Side-Chain Preferences of a Minibinder Against an Arachnid Potassium Channel

The surface covered by the binder was a patch of β-strands, edged by loops and helices, on potassium voltage-gated channel subfamily H member 3 from Arachnida. All structures and binding effects described here were computed, and none was measured by experiment.

Target sequence: MDAAIFIRVVPRHDSNFVLGNAQVPHLYPIVYCSDGFCDLTGFPRAQIMQKGSACTFLYGPETKEEHKQEIERALEKKMEHKLEVLLYKKGATAPFWCLLDIVPIKNEKHENVLFLVSTKDITKSKTDEMEMDDDGEDNGS

Starting binder, a helical protein of 88 residues: MSDSEEFIRALRELIEIFENGDSPEAFSKAEGKLRRMLKSFEEGGSPRYYQRLLRHLLDAAQAFEEGDDPRAKREMLRILRIILEAFQ

Co-folded model of the target and the binder:
């Protein structure tokens, strides 16, 4: 006799991030990758751990060059930056909208020791926003 | 004490919690400490990058506890040690 499985719905905390070593210039190699980041991007942790904080492995055909430059500049200039950028999950042919949040973490000497790079899939929100913008159009002429 | 020194001390205390406790008890203690640290840093106007990192650590601790992952203690220690090493 099978009992129904009752799964309590617990609010998920999006913990989709990587930490990069800010003191290795240009690459800022990833030294930690959360399970959420692996799940979101579809890349195996072993591959992500060989990459840099810019997450360039997520770029694709619709990723705008200006957004790639914003990411590189934020890392190079040690600046906190948040942007909405089109990125690609492993094996995907269509992009997703990513809210990418780059945060330099500094010690007491104001040296940048880590980059915290957080990601959020905001495709649903962008789709809802586009649908709201179209709701006022009248074709009943 | 600077926010950096307070943060480093807190990381060491969190590591001790996980080294000295069973997984459910350790996570409960760590979550309590992380919530108190986050509230203190927010109210004290500490740099927002500490607040964001503390939020991620709290979220990770909650996710590991909710998942009942037998590796969760090891993963929390790994995160904490990576961060602490970066400040050394």
């Amino acid at each position: 006799m099978d009992a129904a499985i009752f799964i309590r719905v617990v609010p998920r905390h999006d913990s989709n991030f990587v930490l990069g070593n800010a003191q290795v210039p240009h690459l800022y190699p990833i030294v930690y990758c959360s399970d959420g980041f692996c799940d979101l991007t579809g890349f195996p942790r072993a591959q992500i751990m060989q990459k840099g904080s810019a997450c360039t492995f997520l770029y694709g055909p619709e990723t705008k060059e200006e957004h790639k430059q914003e990411i590189e500049r934020a890392l190079e200039k040690k600046m906190e930056h948040k942007l909405e950028v089109l990125l690609y999950k492993k094996g995907a042919t269509a992009p997703f909208w990513c809210l990418l949040d780059i945060v330099p973490i500094k010690n007491e000497k104001h040296e940048n020791v880590l980059f915290l790079v957080s990601t959020k899939d905001i495709t649903k929100s962008k789709t809802d926003e586009m649908e709201m913008d179209d709701d006022g159009e009248d074709n009943g002429s | 004490m600077s926010d950096s020194e307070e943060f480093i001390r807190a990381l060491r205390e969190l590591i001790e919690i996980f080294e000295n406790g069973d997984s459910p008890e350790a996570f409960s203690k760590a979550e309590g400490k992380l919530r108190r640290m986050l509230k203190s840093f927010e109210e004290g106007g500490s740099p927002r990058y500490y607040q964001r990192l503390l939020r991620h650590l709290l979220d990770a601790a909650q996710a590991f506890e909710e998942g009942d992952d037998p590796r969760a203690k090891r993963e929390m220690l790994r995160i904490l040690r990576i961060i602490l090493e970066a400040f050394q």

The binder lay against this patch mainly through its third and fourth helices. Each variant was made from the running best, initially the starting design, and compared with it. All mutations were in the binder.

The first variant combined Tyr49Met and Ala86Met. Tyr49, in the third helix, lay against target Ile105 and Lys106, and Ala86, in the fourth, against target Val113 and Leu114. Predicted affinity went down. Both methionines kept those partners, but binder Ser4 and Tyr50 lost their hydrogen bonds to the target backbone, perhaps because the new side chains altered the binder's seating.

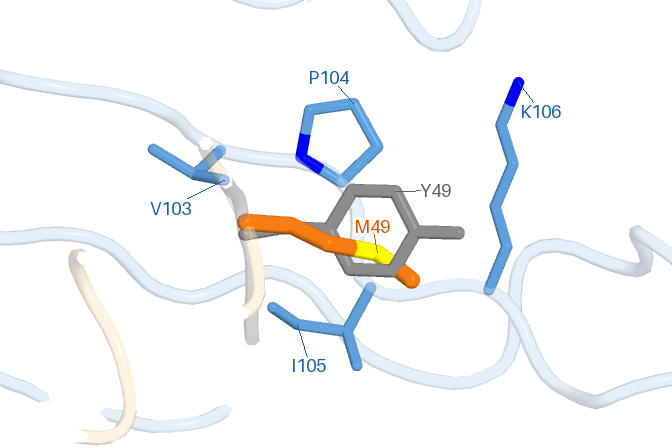
Tyr49Met beside target Ile105 and Lys106, with the old side chain gray, the new one orange and target residues blue. Each close-up shows one of several predicted models, with close polar atoms joined by dashes; some don't hold up in repeat predictions, and the text doesn't count them.

Tyr49Phe was paired with Phe87Asn, which replaced a fourth-helix ring resting on target Ile105, Asn107 and Val113. Relative to the running best, modelled binding deteriorated sharply. Phe49 retained only target Lys106 and Asn87 only target Asn107. A small amide was probably a poor cover for the nonpolar surface beneath the ring.

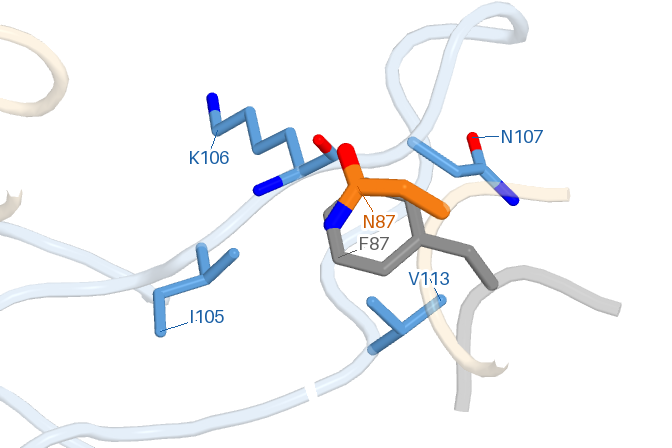
Phe87Asn with target Ile105, Asn107 and Val113.

Tyr50Phe altered a third-helix residue hydrogen-bonded to the backbone of target Lys106, while Ile83Val shortened a fourth-helix residue seated on target Leu19 and Leu114. This binder was predicted to hold the target less well than the running best. Phe50, lacking the hydroxyl, lost the bond, and Val83 only grazed the leucines. Either loss could have contributed.

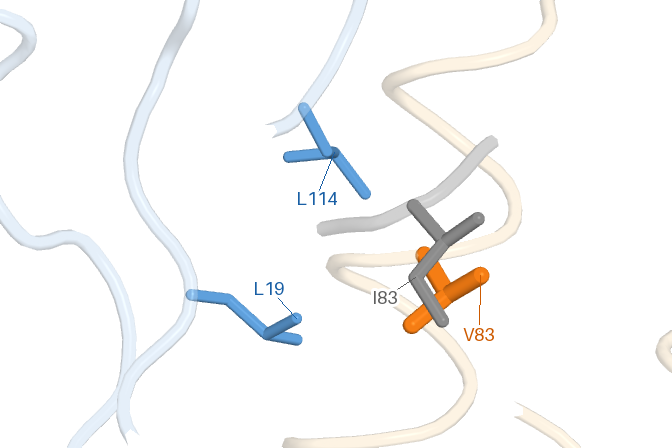
Ile83Val with target Leu19 and Leu114.

His56Phe came with Phe87His. His56, in the third helix, lay on target Phe17 and Leu116 and hydrogen-bonded to target Ser118, while Phe87 covered target Ile105 and Val113. The prediction classed this variant as strongly affinity-lowering. The binder shifted, Phe56 kept the packing without the bond, and His87 traded its packing for a hydrogen bond to the backbone of target Lys106, apparently a poor exchange.

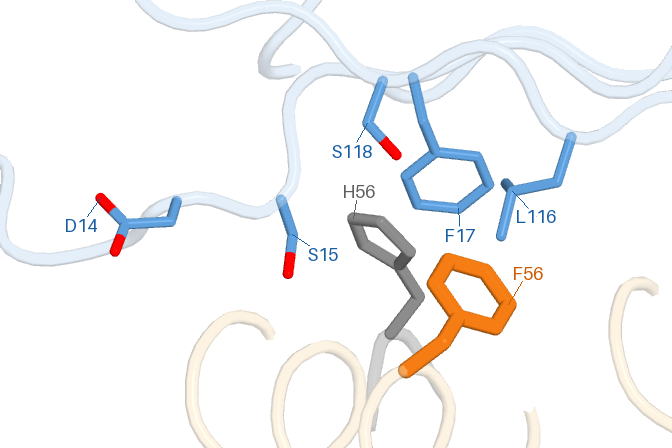
His56Phe with target Phe17, Leu116 and Ser118.

Arg78Glu reversed a fourth-helix charge close to the like-charged target Arg45, and Ala86Arg enlarged the residue over target Val113 and Leu114. Of the two designs, the running best was the better predicted binder. Glu78 packed against target Tyr32, and Arg86 added a hydrogen bond to target Asn21. A bulky charge on nonpolar surface may have outweighed these gains, as may a new repulsion between binder Glu75 and target Asp35.

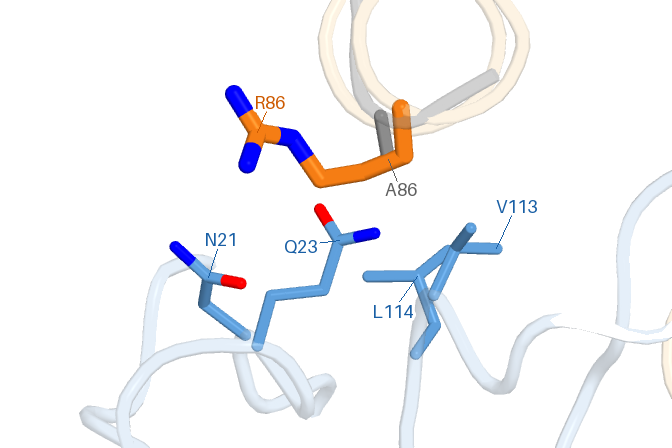
Ala86Arg with target Asn21, Val113 and Leu114.

Asp59Asn and Gly67Lys both fell in the third helix, where Asp59 brushed target Asp14 and Ser15 and Gly67 had no stable partner. The model suggested that recognition was essentially unaffected, and the variant was not kept. Asn59 remained marginal, while Lys67 formed a salt bridge with target Asp39. Such peripheral ion pairs compete with water, which may explain the lack of benefit.

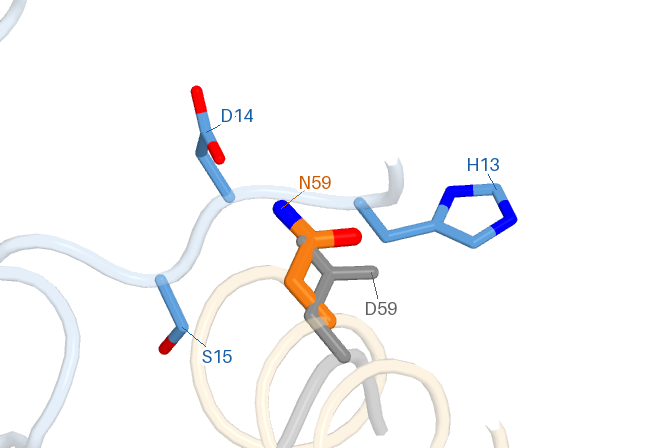
Asp59Asn with target His13, Asp14 and Ser15.

Ile82Asp and Ala86Val changed fourth-helix residues lying, respectively, on target Val31 and Tyr32 and on target Val113 and Leu114. Predicted affinity fell steeply. Asp82 hardly reached its partners, and Val86 kept only target Leu114. A carboxylate is costly to desolvate against nonpolar groups, and a β-branched valine may also have fitted poorly.

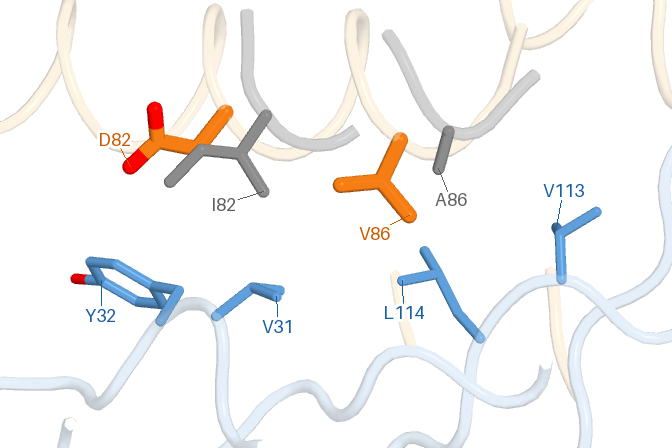
Ile82Asp and Ala86Val with target Val31, Tyr32, Val113 and Leu114.

Glu31Ile, at a second-helix position without stable target contacts, accompanied Arg52Lys in the third helix. Arg52 formed salt bridges with target Glu80 and Asp101, lay on target Val103 and sat near target Lys82. Computed binding improved, and both mutations were carried forward in a new running best. Lys52 kept the same partners and Ile31 gained none, so the contacts did not explain the improvement.

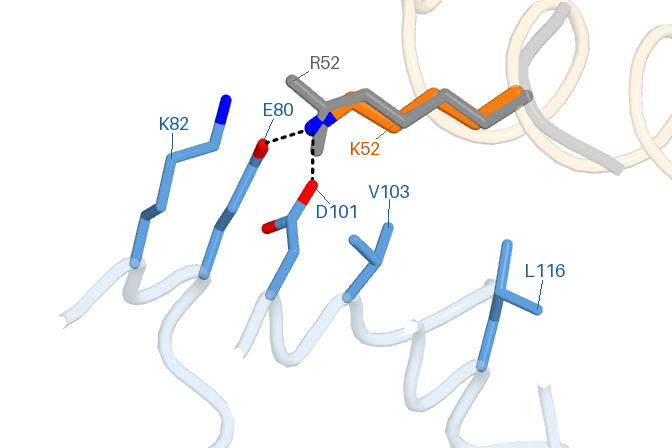
Arg52Lys with target Glu80, Lys82, Asp101 and Val103.

Tyr49Asn and Leu53Gly replaced third-helix residues that both rested on target Ile105. The resulting binder was expected to stick far worse than the running best. It adopted a different pose, with the new residues skimming the target's N-terminal segment. Glycine removes side-chain packing and destabilizes helices, so it plausibly undermined the original arrangement.

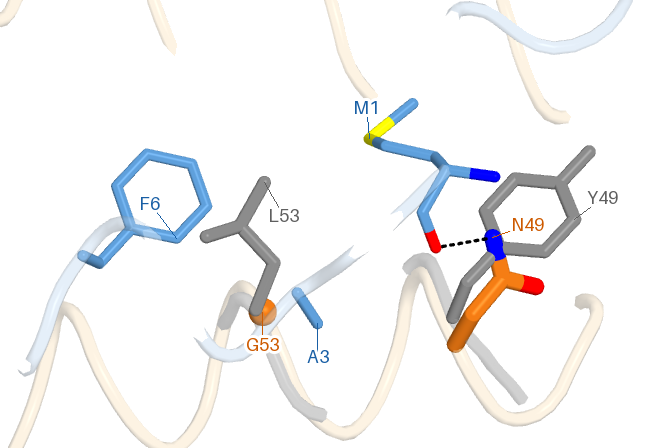
Tyr49Asn and Leu53Gly with target Met1, Ala3 and Phe6, the old binder being laid onto the new pose.

Phe64Pro altered a third-helix residue in faint contact with target Asp35, and Phe87Tyr added a hydroxyl to the ring on target Ile105, Lys106, Asn107 and Val113. The variant was computed to be strongly affinity-lowering. Tyr87 hydrogen-bonded to the backbone of target Lys106 but left target Ile105, and Pro64 just brushed target Val9. Proline may also have distorted the helix.

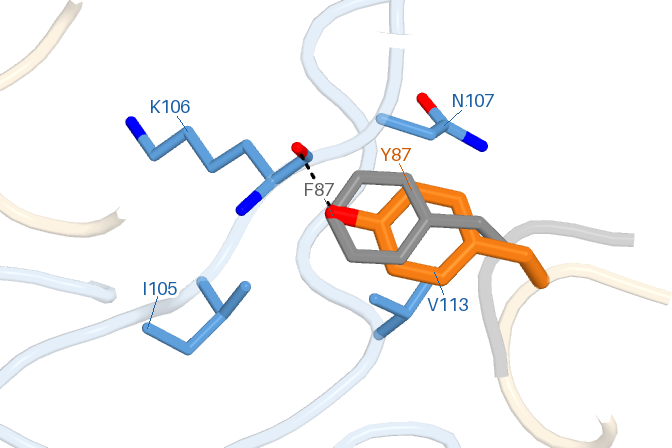
Phe87Tyr with target Ile105, Lys106, Asn107 and Val113.

Lys52Ile removed the charge facing target Glu80 and Asp101, while Asp59Asn changed a residue grazing target Ser15. The running best was the stronger predicted binder of the pair. Ile52 retained only the packing on target Val103, and Asn59 settled against target His13. Because Asp59Asn had been tolerated in an earlier pairing, the lost salt bridges were the likelier cause.

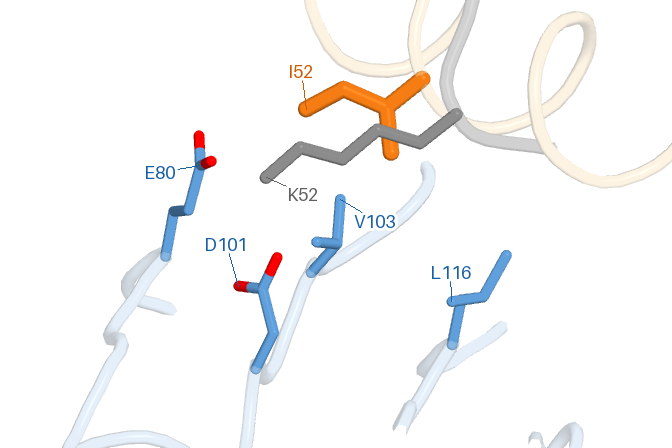
Lys52Ile with target Glu80, Asp101 and Val103.

Lys52Ile, again replacing the partner of those target acids, was then combined with Glu75Gln, at a fourth-helix position lightly touching target Tyr32. The model suggested that recognition was severely hindered. Gln75 had no stable contact, and Ile52 again lacked the salt bridges. Binder Arg48 paired with target Glu80, but apparently could not compensate.

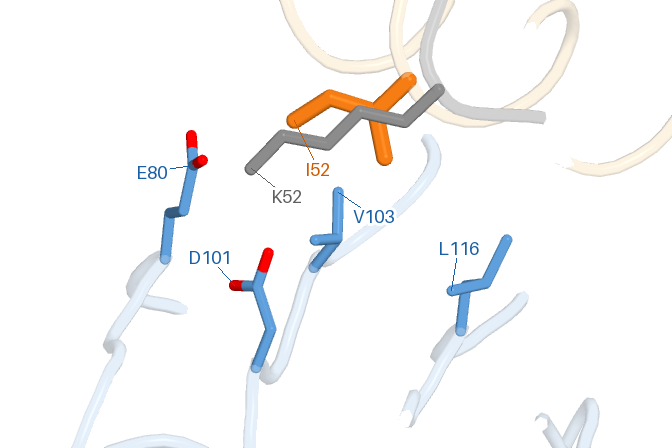
Lys52Ile with target Glu80, Asp101, Val103 and Leu116.

His56Trp enlarged the residue on target Phe17 and Leu116, and Ala86Leu the one on target Val113 and Leu114. Predicted affinity dropped greatly. Trp56 kept the same partners, while Leu86 exchanged target Val113 for target Asn21. One or both sites probably had little room for extra bulk.

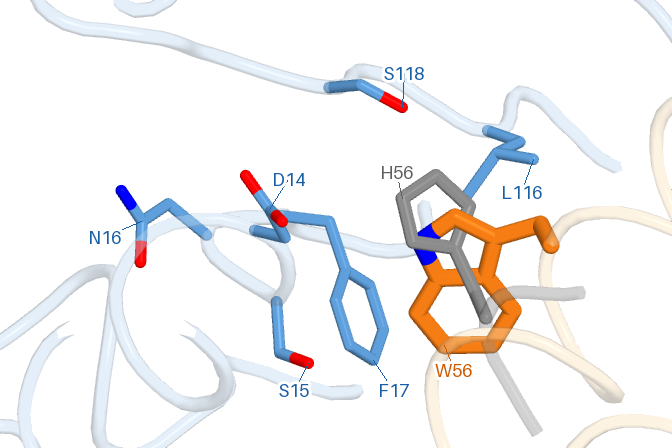
His56Trp with target Phe17, Leu116 and Ser118.

Ser4Lys replaced a first-helix residue hydrogen-bonded to the backbone of target Glu108, and Phe87Tyr again modified the ring spanning target Ile105 to Val113. Modelled binding deteriorated greatly against the running best. Lys4 formed a salt bridge with target Glu108, and Tyr87 left target Val113 and bonded to the backbone of target Lys106, while binder Tyr50 lost its own bond there. With no proline present, this second decline strengthened the inference that the hydroxyl was unfavorable.

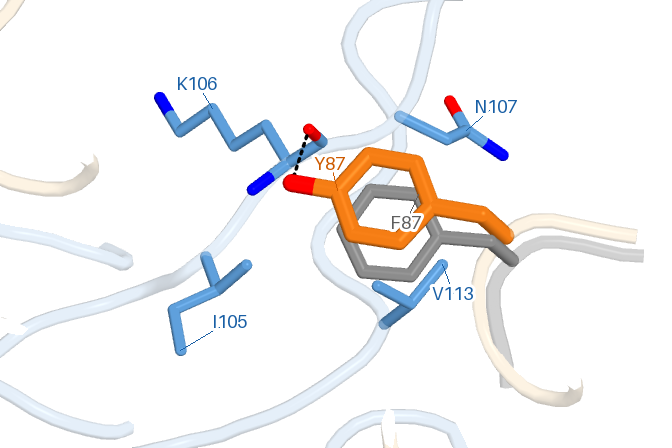
Phe87Tyr beside target Ile105, Lys106, Asn107 and Val113.

Arg81Lys, at a fourth-helix position without a stable partner, accompanied Ile83Val over target Leu19 and Leu114. This binder was predicted to stick about as well as the running best and was not retained. Lys81 gained no partner, and Val83 again barely reached the leucines. The shorter side chain thus seemed tolerable, pointing to Tyr50Phe as the likelier liability in the earlier pairing.

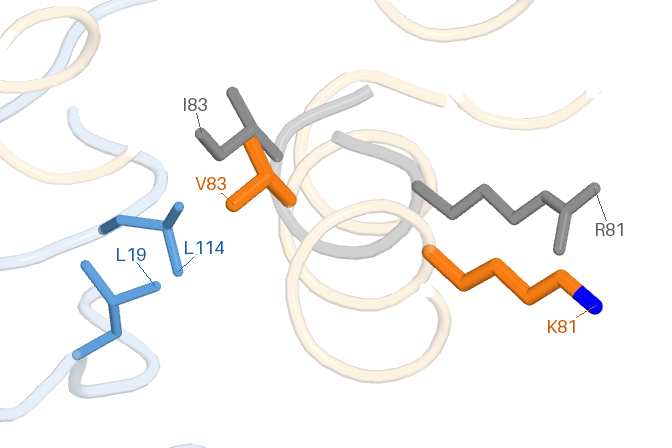
Arg81Lys and Ile83Val, shown with target Leu19 and Leu114.

Lys52Phe replaced the partner of target Glu80 and Asp101, and Ile79Gly removed a fourth-helix side chain lying on target Tyr32. The calculation marked the variant as strongly affinity-lowering. The binder shifted, Phe52 moved onto target Phe17, Leu116 and Ser118, and Gly79 scarcely touched target Tyr32. Losing both charge pairing and nonpolar packing probably loosened its placement.

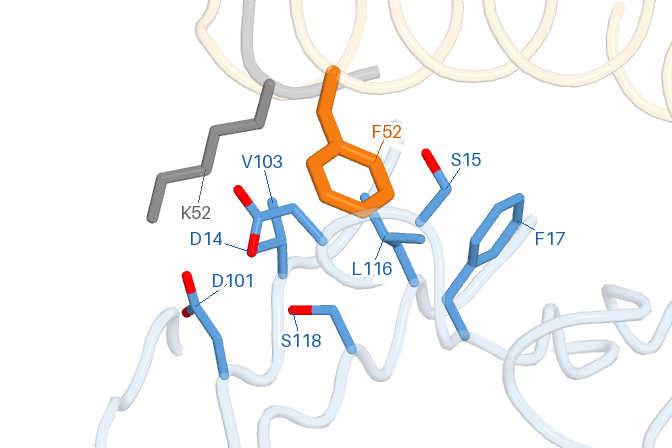
Lys52Phe with target Phe17, Asp101, Leu116 and Ser118.

Tyr49Ser removed the ring on target Ile105 and Lys106, and Ile79Leu reshaped the residue on target Tyr32. Of the two designs, the variant was the better predicted binder, and it became the running best with both mutations. Leu79 reached target Phe17 as well as Tyr32. Ser49 made only light contacts, but binder Tyr50 now packed on target Ile105. Better-distributed packing was a plausible reason, though neither mutation was tested alone.

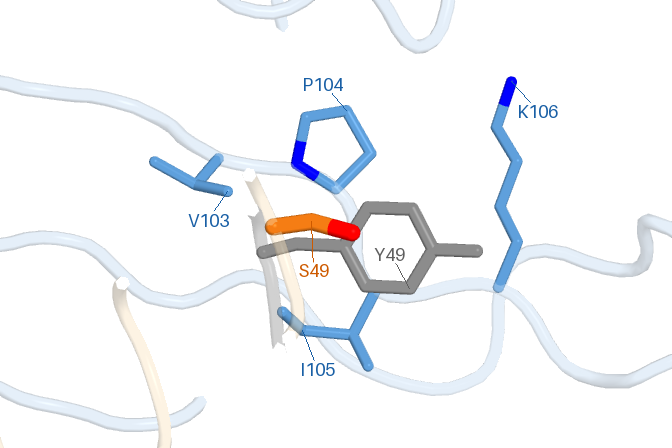
Tyr49Ser with target Val103, Pro104, Ile105 and Lys106.

Gln62Thr changed a third-helix residue hydrogen-bonded to target His13, and Arg78Tyr one lying on target Tyr32 near target Arg45. The model suggested little effect on recognition, and the running best stood. Thr62 lost contact, whereas Tyr78 stayed on target Tyr32 and hydrogen-bonded to the backbone of target Val31. The gains and losses may have cancelled.

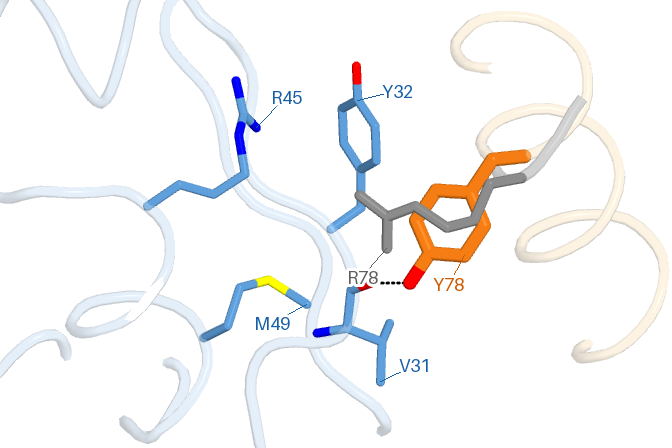
Arg78Tyr with target Val31, Tyr32 and Arg45.

Phe64Ile replaced a residue grazing target Tyr32 and Asp35, and Leu79Phe enlarged the one on target Phe17 and Tyr32. Predicted affinity went down. Ile64 had no stable contact. Phe79 additionally reached target Leu19, but binder Tyr50, Leu53 and Ile83 each lost packing, suggesting that the ring crowded the interface.

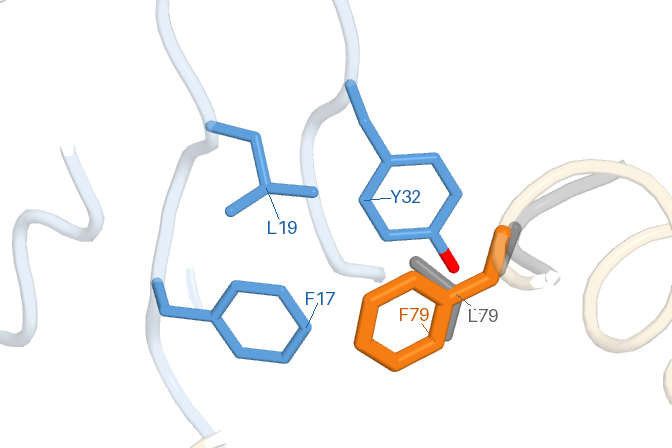
Leu79Phe with target Phe17, Leu19 and Tyr32.

The best design overall therefore carried Glu31Ile, Tyr49Ser, Arg52Lys and Ile79Leu. It was predicted to bind far better than the starting design, and its interface was modelled with confidence.

Final binder sequence: MSDSEEFIRALRELIEIFENGDSPEAFSKAIGKLRRMLKSFEEGGSPRSYQKLLRHLLDAAQAFEEGDDPRAKREMLRLLRIILEAFQ

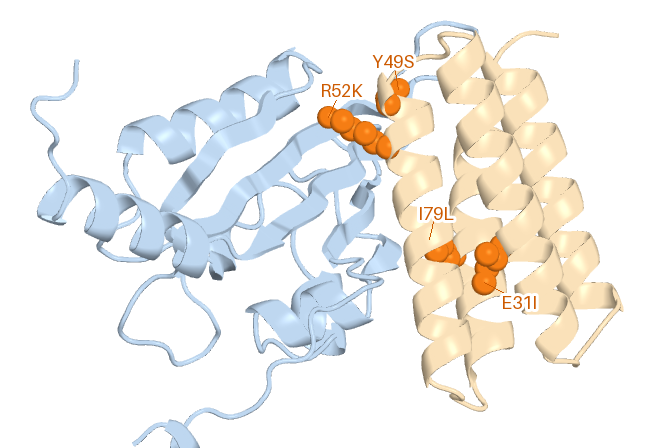
The whole final complex, with the target pale blue, the binder pale orange and side chains differing from the start as orange spheres.

Although paired mutations left individual contributions uncertain, the predictions favored a closely fitted nonpolar interface with a few polar anchors. On the binder's fourth helix, this meant leucine at 79 against target Phe17 and Tyr32, isoleucine at 82 on target Val31 and Tyr32, isoleucine or valine at 83 over target Leu19 and Leu114, a small alanine at 86, and phenylalanine at 87 across target Ile105 and Val113. On the third helix, they favored a positive charge at 52 for target Glu80 and Asp101, tyrosine at 50 for the backbone of target Lys106, leucine at 53 on target Ile105 and Leu116, and histidine at 56 on target Phe17 and Leu116. Position 49 did not need a ring.

The predictions disfavored variants with a neutral residue at binder position 52, added bulk at 56 or 86, a polar group at 87, a charge at 82, glycine or an aromatic ring at 79, or glycine or proline in the third helix. New salt bridges and hydrogen bonds at the rim did not make up, in predicted binding, for disturbing these central contacts.